# A minibinder on the helices and loops of a nicotinamidase-related amidase

The surface that this binder covers belongs to a nicotinamidase-related amidase from Actinomycetes. A target helix displays phenylalanine, leucine and valine side chains, and the loops at either end extend this nonpolar patch with methionine, proline and tryptophan. Another helical stretch adds a polar edge of glutamate, arginine and histidine. The binder, a miniprotein of 67 residues, meets this surface mainly through its helices 2 and 4.

Target sequence: MSTFSDRPNRALVVVDMQVGVVGGAYKIDEVTETIKDVVARARAADVPVVWVQDDDGDHRAGTPGGQLVEGLEPVAGEALVSKRYGDAFAETDLEDVLAARGVGRLVLVGAASEQCIRSTLHSAVIAGYDVDLVKGAHTTSDLSAYGMPEPSVVVGFMDLLAEHGMQWPGRRGRAVAPEDLDL

Starting binder sequence: MIDDGFMKNLDSFDFLFWLALQSWKNPELTKEDLLDELYRYADIIGDDRFLDQMKKFIDALDEFRKS

Modelled complex:
Amino acid sequence: MSTFSDRPNRALVVVDMQVGVVGGAYKIDEVTETIKDVVARARAADVPVVWVQDDDGDHRAGTPGGQLVEGLEPVAGEALVSKRYGDAFAETDLEDVLAARGVGRLVLVGAASEQCIRSTLHSAVIAGYDVDLVKGAHTTSDLSAYGMPEPSVVVGFMDLLAEHGMQWPGRRGRAVAPEDLDL
Amino acid sequence: MIDDGFMKNLDSFDFLFWLALQSWKNPELTKEDLLDELYRYADIIGDDRFLDQMKKFIDALDEFRKS
């Protein structure tokens, strides 16, 4: 149960599934198919889908890298939130969008696992949401040139952090396999 | 080692991510070494409300890096 007593609803939040963000990412075809499945399930259950796009640098609107991945686009009634920082709540209307929909629980998918996903997960739990990070539905690029572990390790670390590192009074993170999601 | 000043300013989520990265960079670190860093962190921030949960993270991390 989140800290929002008057927000019983879930939302699926899809973060930065854009050509320039996920091109060449670890297991991107498998991850994209998993995200498409989760989106379809959310729509079938009348769970709001909120789309977040990075609108900065190589990913800004109107550039090839800023385009949403084919098959992962908003439909009528689904919000599209543009952000300039890793944290999707930072200087955006994401909180207002979620509040208007009575949302106190997030289901989180997208990229990059250790960047925008990590920042958004952290911010959401601090702000009072319960958050389910979906195993197999987030990914990252190979950043070993910058001293990061290989992507499989980074993805695994984020699952561990979601499950064990995001426990605050009245709200929590979890790492949830797609088949175990309660949509 | 992170000095006390940095630890005092780290949120527990960021501390755990940092610890995971250290365990990967330094595979010789034992589970006991990781627990020692956790206890040091908890002492520095003066908050042990989540210590049991953070110990579970270290258990899961240790198992993850051995697999």
């Amino acid at each position: 149960m989140s800290t929002f007593s008057d927000r019983p609803n879930r939302a699926l939040v899809v973060v930065d599934m854009q050509v320039g963000v996920v091109g060449g990412a670890y297991k991107i075809d498998e991850v994209t198919e998993t995200i498409k499945d989760v989106v379809a399930r959310a729509r079938a259950a009348d769970v709001p889908v909120v789309w977040v796009q990075d609108d900065d640098g190589d990913h800004r609107a109107g550039t090839p890298g800023g385009q949403l991945v084919e098959g992962l686009e908003p439909v009528a009634g689904e919000a599209l939130v543009s952000k300039r920082y890793g944290d999707a709540f930072a200087e955006t209307d994401l909180e207002d969008v979620l509040a208007a929909r009575g949302v106190g629980r997030l289901v989180l998918v997208g990229a990059a696992s250790e960047q925008c996903i990590r920042s958004t997960l952290h911010s959401a739990v601090i702000a009072g949401y319960d958050v389910d990070l979906v195993k197999g539905a987030h990914t990252t690029s190979d950043l070993s040139a910058y001293g990061m572990p290989e992507p499989s390790v980074v993805v695994g670390f984020m699952d561990l952090l979601a499950e064990h590192g995001m426990q605050w009074p009245g709200r929590r993170g979890r790492a949830v396999a797609p088949e175990d999601l309660d949509l | 080692m992170i000095d006390d000043g940095f630890m005092k300013n780290l949120d527990s989520f960021d501390f755990l991510f940092w610890l995971a990265l250290q365990s990967w960079k330094n595979p010789e670190l034992t589970k006991e070494d990781l627990l020692d860093e956790l206890y040091r962190y908890a002492d520095i921030i003066g908050d042990d409300r989540f210590l049991d949960q953070m110990k579970k993270f270290i258990d899961a991390l240790d198992e993850f890096r051995k697999s």

The structures, and every rise or fall in binding, are computational predictions that no experiment has checked. Each variant is compared with the parent, meaning the best design up to that point. All the target residues discussed have numbers above 100, so lower numbers always belong to the binder.

In the starting design, helix 2 lays F13, F17, A20, L21 and W24 against the target, while D14 forms a salt bridge with target R118. Helix 4 contributes Q53, F57, L61 and F64. Side chains from both helices converge on target F157.

## Around target H164 and P149

K56S, on helix 4, leaves computed binding about where it was. The lysine only grazes target H164, whereas the shorter serine forms a hydrogen bond with it. A hydrogen bond near solvent often gains little, because both partners give up bonds to water to make it, and that may be the case here. The starting design remains the parent.

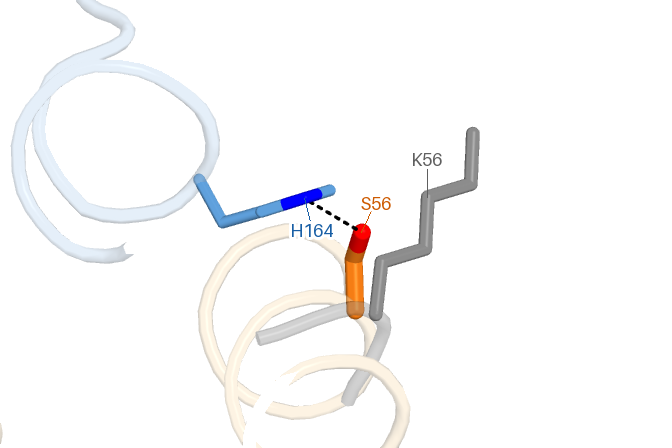
K56S beside target H164, with the old side chain in gray, the new one in orange and the target in blue. Dashes in these pictures mark polar contacts in a single prediction; the text follows the consensus of the predictions, so the two can differ.

The W24M variant, altered in helix 2, is predicted to bind far more weakly. The tryptophan rests against target P149, V153 and F157, bridging a loop and the nonpolar helix. With methionine, the binder cannot be placed reliably on the target, so there are no new contacts to interpret. A slim, flexible chain probably cannot replace the broad, rigid indole ring, and W24 is kept.

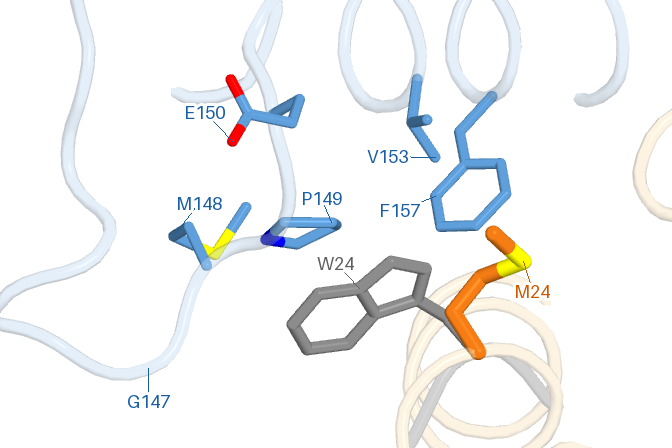
W24M with the target loop from G147 to E150 and the helix residues V153 and F157.

With A60T, on helix 4, computed binding falls sharply. The alanine sits just within reach of target L160 and H164, and the threonine variant yields no trustworthy arrangement of the complex. Threonine adds bulk and a hydroxyl group, and its branch next to the backbone is unfavorable in helices. Any of these could contribute, but this variant cannot separate them. The parent is unchanged.

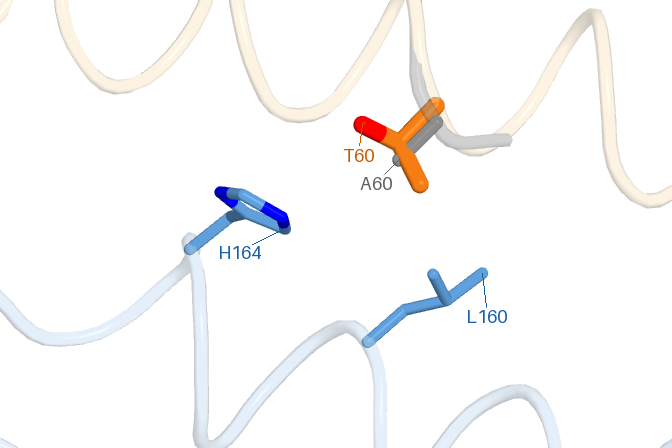
A60T next to target L160 and H164.

## The start of helix 2, near target H122 and W168

F13P is predicted to bind more tightly, and it becomes the parent. The phenylalanine lies against target R118, H122, L161 and M166. Proline keeps H122 and M166, gives up R118 and L161, and picks up W168. Elsewhere, binder F17 gains contact with target M148 and M158, while binder D11 loses its hydrogen bond to H122.

Proline usually disrupts a helix, but it is well tolerated in the first turn, where the backbone needs no amide hydrogen for helical bonding. One reading is that removing the large ring lets helix 2 settle differently against the target, as the changes at F17 suggest.

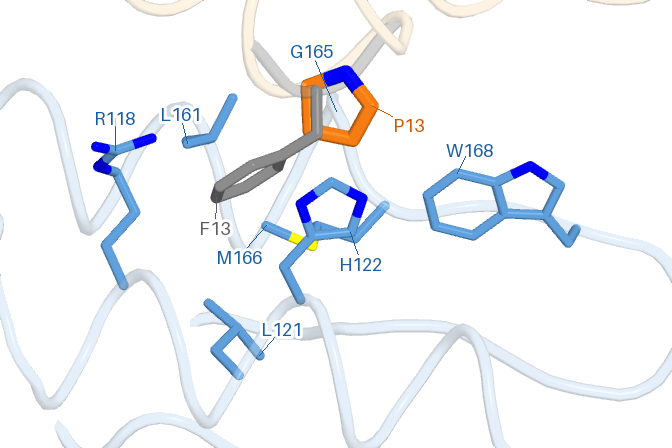
F13P among target R118, H122, L161, M166 and W168.

Adding S12L to this parent lowers computed binding. The serine brushes target W168, and the leucine finds no lasting partner on the target. Binder L16 gains contact with target G165, but F17 loses M148. A nonpolar side chain generally helps only if it has somewhere to be buried, and serine may also suit the beginning of a helix better. S12 stays.

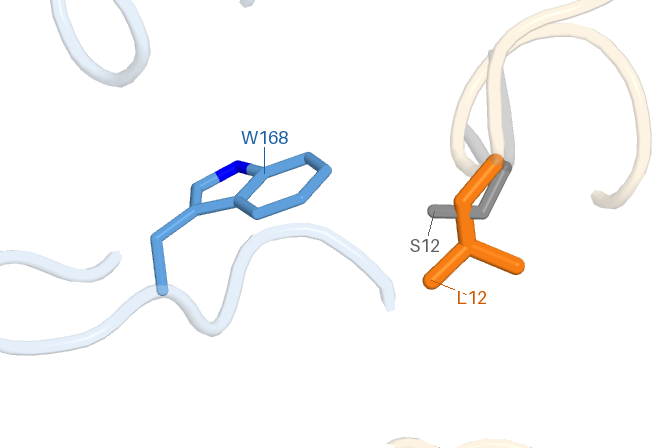
S12L near target W168.

## The target helices, from L160 to R118

Computed binding also goes down with A60V. In the current parent, the alanine rests on target H164, and valine reaches both H164 and L160. Its neighbors adjust: binder L61 loses L160, and binder Q53 trades its hydrogen bond to the backbone of H164 for bonds to the backbones of M166 and Q167. Because valine resembles threonine without the hydroxyl, polarity alone is unlikely to explain the trouble at this position. The mutation is dropped.

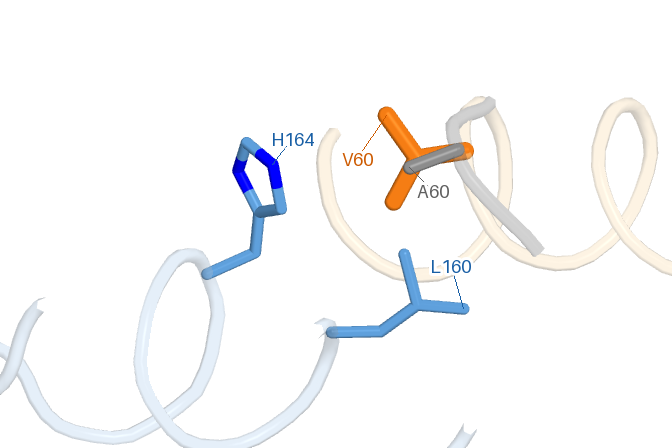
A60V beside target L160 and H164.

F64L, farther along helix 4, gives a variant that is predicted to bind more weakly. The phenylalanine spans target V153, G156, F157 and L160, while leucine retains all but V153. Binder F17 loses target M158, and the hydrogen bond from Q53 moves from the backbone of H164 to that of E163. Binder D11 regains its bond to H122 and F50 meets Q167, apparently without making up the difference. A glycine such as G156 leaves a shallow hollow on a helix, which a flat ring plausibly covers better. The parent keeps F64.

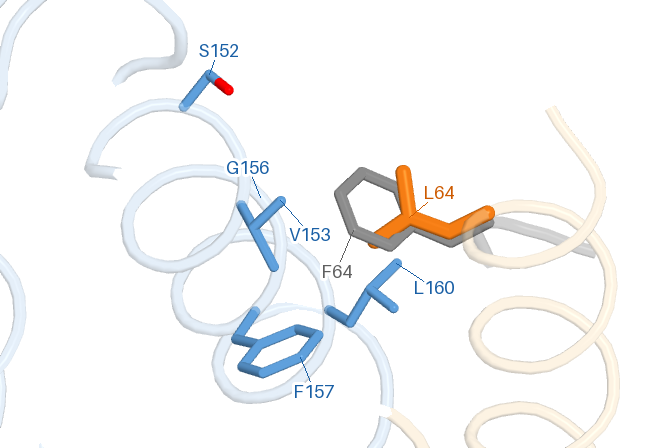
F64L against target V153, G156, F157 and L160.

On helix 2, D14Y brings a large drop in computed binding. The aspartate forms a salt bridge with target R118, whereas the uncharged tyrosine hardly reaches that arginine. The loss spreads along the helix, as binder F17 separates from target E114 and R118, and L21 from M148. This suggests that the charge pair both attracts the target and holds the neighboring nonpolar residues in position. D14 is retained.

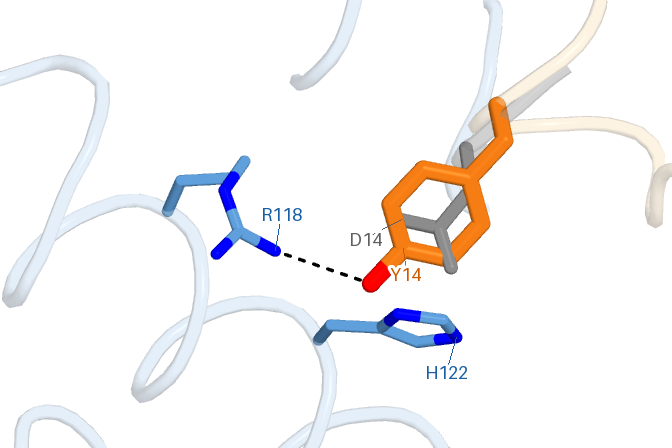
D14Y with target R118 and H122.

The A60Y variant is predicted to bind much more weakly than the parent. Tyrosine touches target L160 as well as the H164 that alanine already meets, and binder F50 gains Q167. These added contacts do not explain the result. Since threonine, valine and tyrosine all fare poorly, the simplest inference is that position 60 favors a small residue that readily forms a helix. Alanine stays.

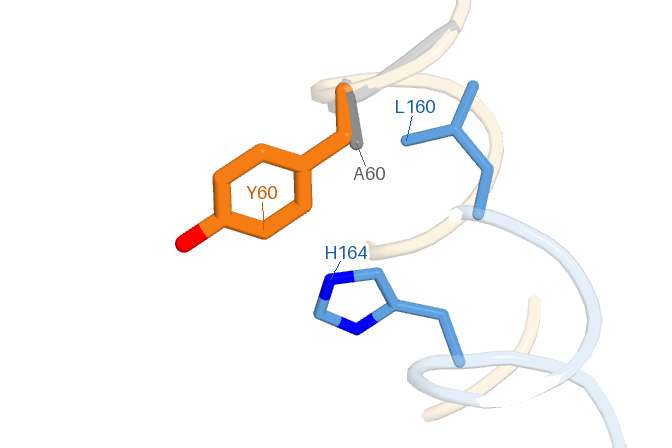
A60Y alongside target L160 and H164.

## The target loop from G165 to P169

F50N, in a binder loop, makes no appreciable difference to computed binding. The phenylalanine lies against target W168 and P169, while asparagine only skims Q167 and W168, and binder F17 loses M148. In contrast to W24, this aromatic residue appears to contribute little, perhaps because a loop holds it less firmly than a helix would. With no gain, the mutation is not carried forward.

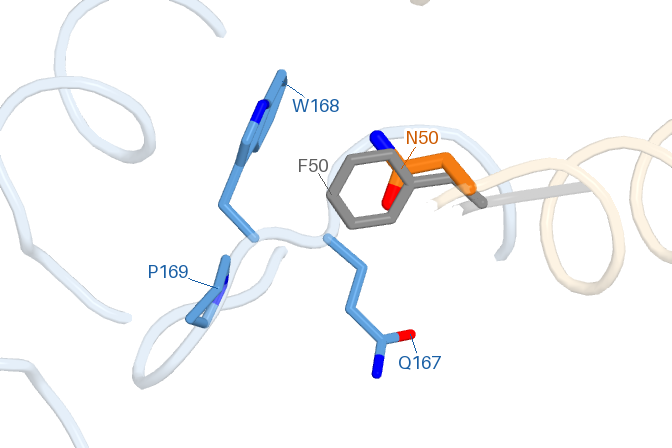
F50N near target Q167, W168 and P169.

P13N is predicted to bind about as tightly as the parent. Like proline, asparagine contacts target H122 and M166, but it lets go of W168 and forms a hydrogen bond with R118. Binder L16 gains target G165, and F17 loses M158. The tie suggests that the benefit of F13P does not depend on proline's rigid ring, and may come from having something smaller than phenylalanine here. Proline remains in the parent.

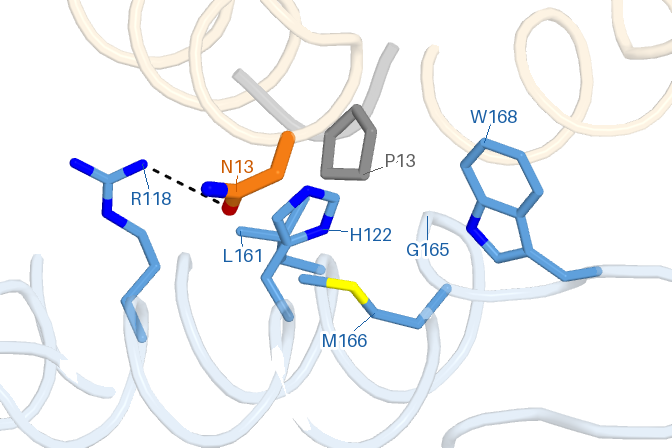
P13N among target R118, H122, M166 and W168.

With Q53M, on helix 4, computed binding goes up. The glutamine forms a hydrogen bond to the backbone of target H164 and rests against H164 and Q167. Methionine gives up that bond and lies along G165, M166 and Q167, while binder F17 loses contact with L161. A flexible nonpolar chain may follow this loop more closely, and it costs less to remove from water than an amide does. The parent now carries F13P/Q53M.

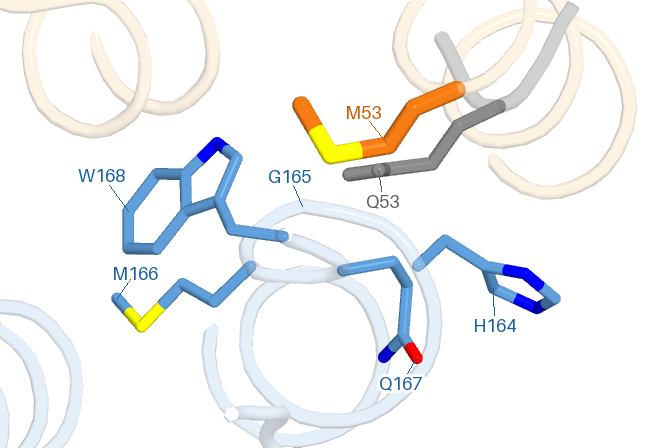
Q53M beside the target stretch from H164 to W168.

## The nonpolar patch at target F157, L160 and L161

F57L, on helix 4, sends computed binding steeply down. Leucine touches the same target residues as phenylalanine, namely L160, L161 and H164, so the list of partners does not explain the drop. Elsewhere, binder D11 loses target H122, P13 loses W168 and L16 loses L161, although F17 regains L161 and K25 forms a hydrogen bond to the backbone of G147. The smaller side chain may fill the space poorly and let helix 2 shift. F57 is kept.

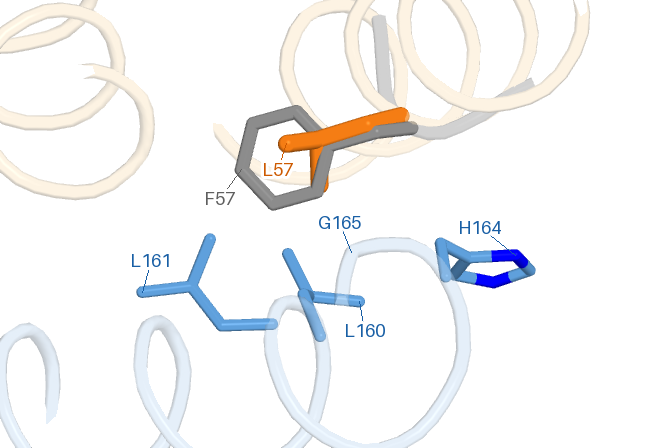
F57L with target L160, L161, H164 and G165.

The A20G variant, changed in helix 2, is predicted to bind more weakly. The alanine methyl group sits on target F157, and glycine leaves only a glancing contact. No other contacts change. Losing the methyl probably opens a small gap, and glycine's flexibility also makes a helix more costly to form. The parent stays as it is.

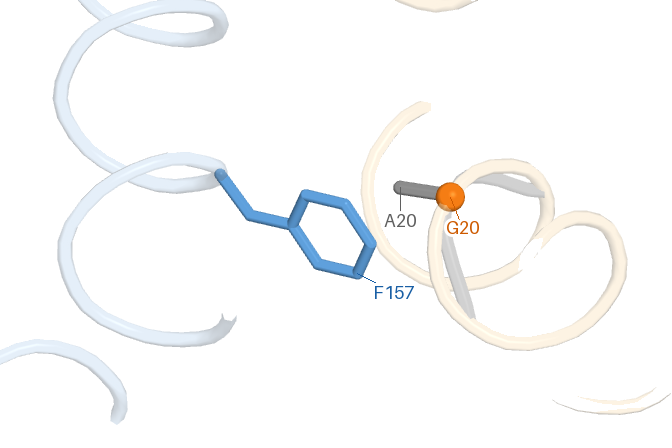
A20G facing target F157.

For A20I, computed binding is far lower than the parent's. Where alanine fits against target F157, isoleucine leaves the complex without a dependable predicted structure. Its larger, branched side chain presumably crowds the aromatic ring. Taken with A20G, this points to a site with room for about a methyl group, and alanine is retained.

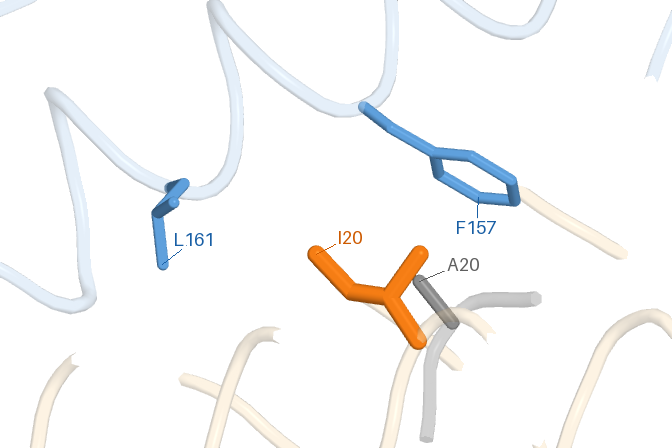
A20I next to target F157 and L161.

## The interface as a whole

The best design is F13P/Q53M. It is predicted to bind far more tightly than the starting design, and its interface is modelled with confidence.

Final binder sequence: MIDDGFMKNLDSPDFLFWLALQSWKNPELTKEDLLDELYRYADIIGDDRFLDMMKKFIDALDEFRKS

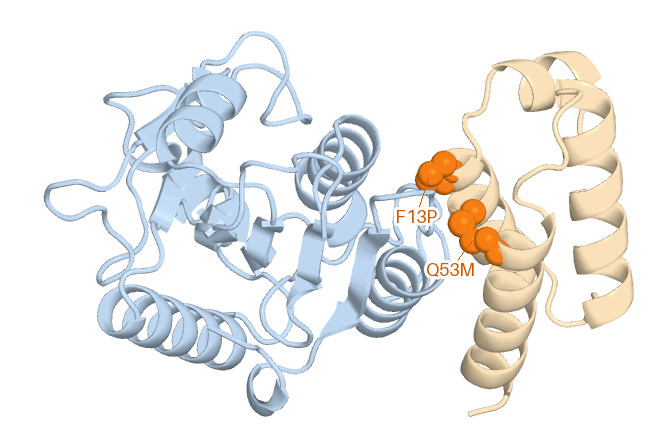
The final complex, with the target in pale blue, the binder in pale orange and the side chains introduced by F13P/Q53M as orange spheres.

The predictions favor a binder that covers the nonpolar surface around target F157, L160 and L161 with large aromatic side chains. W24 and F57 appear especially important, and F64 is preferred over leucine. Binder L16, F17, L21 and L61 also line this surface, although no variant tests them directly. At the polar edge, the predictions favor an acidic residue at position 14 to pair with target R118.

Toward the target loop around M166, they favor methionine over glutamine at position 53, and a compact residue such as proline or asparagine at position 13. Positions 50 and 56 tolerate the polar replacements tried, while positions 20 and 60 do best as alanine. The changes to avoid, by these predictions, are enlarging either alanine, putting glycine at position 20 or leucine at position 12, breaking the salt bridge, and exchanging the rings at positions 24, 57 and 64 for smaller nonaromatic side chains.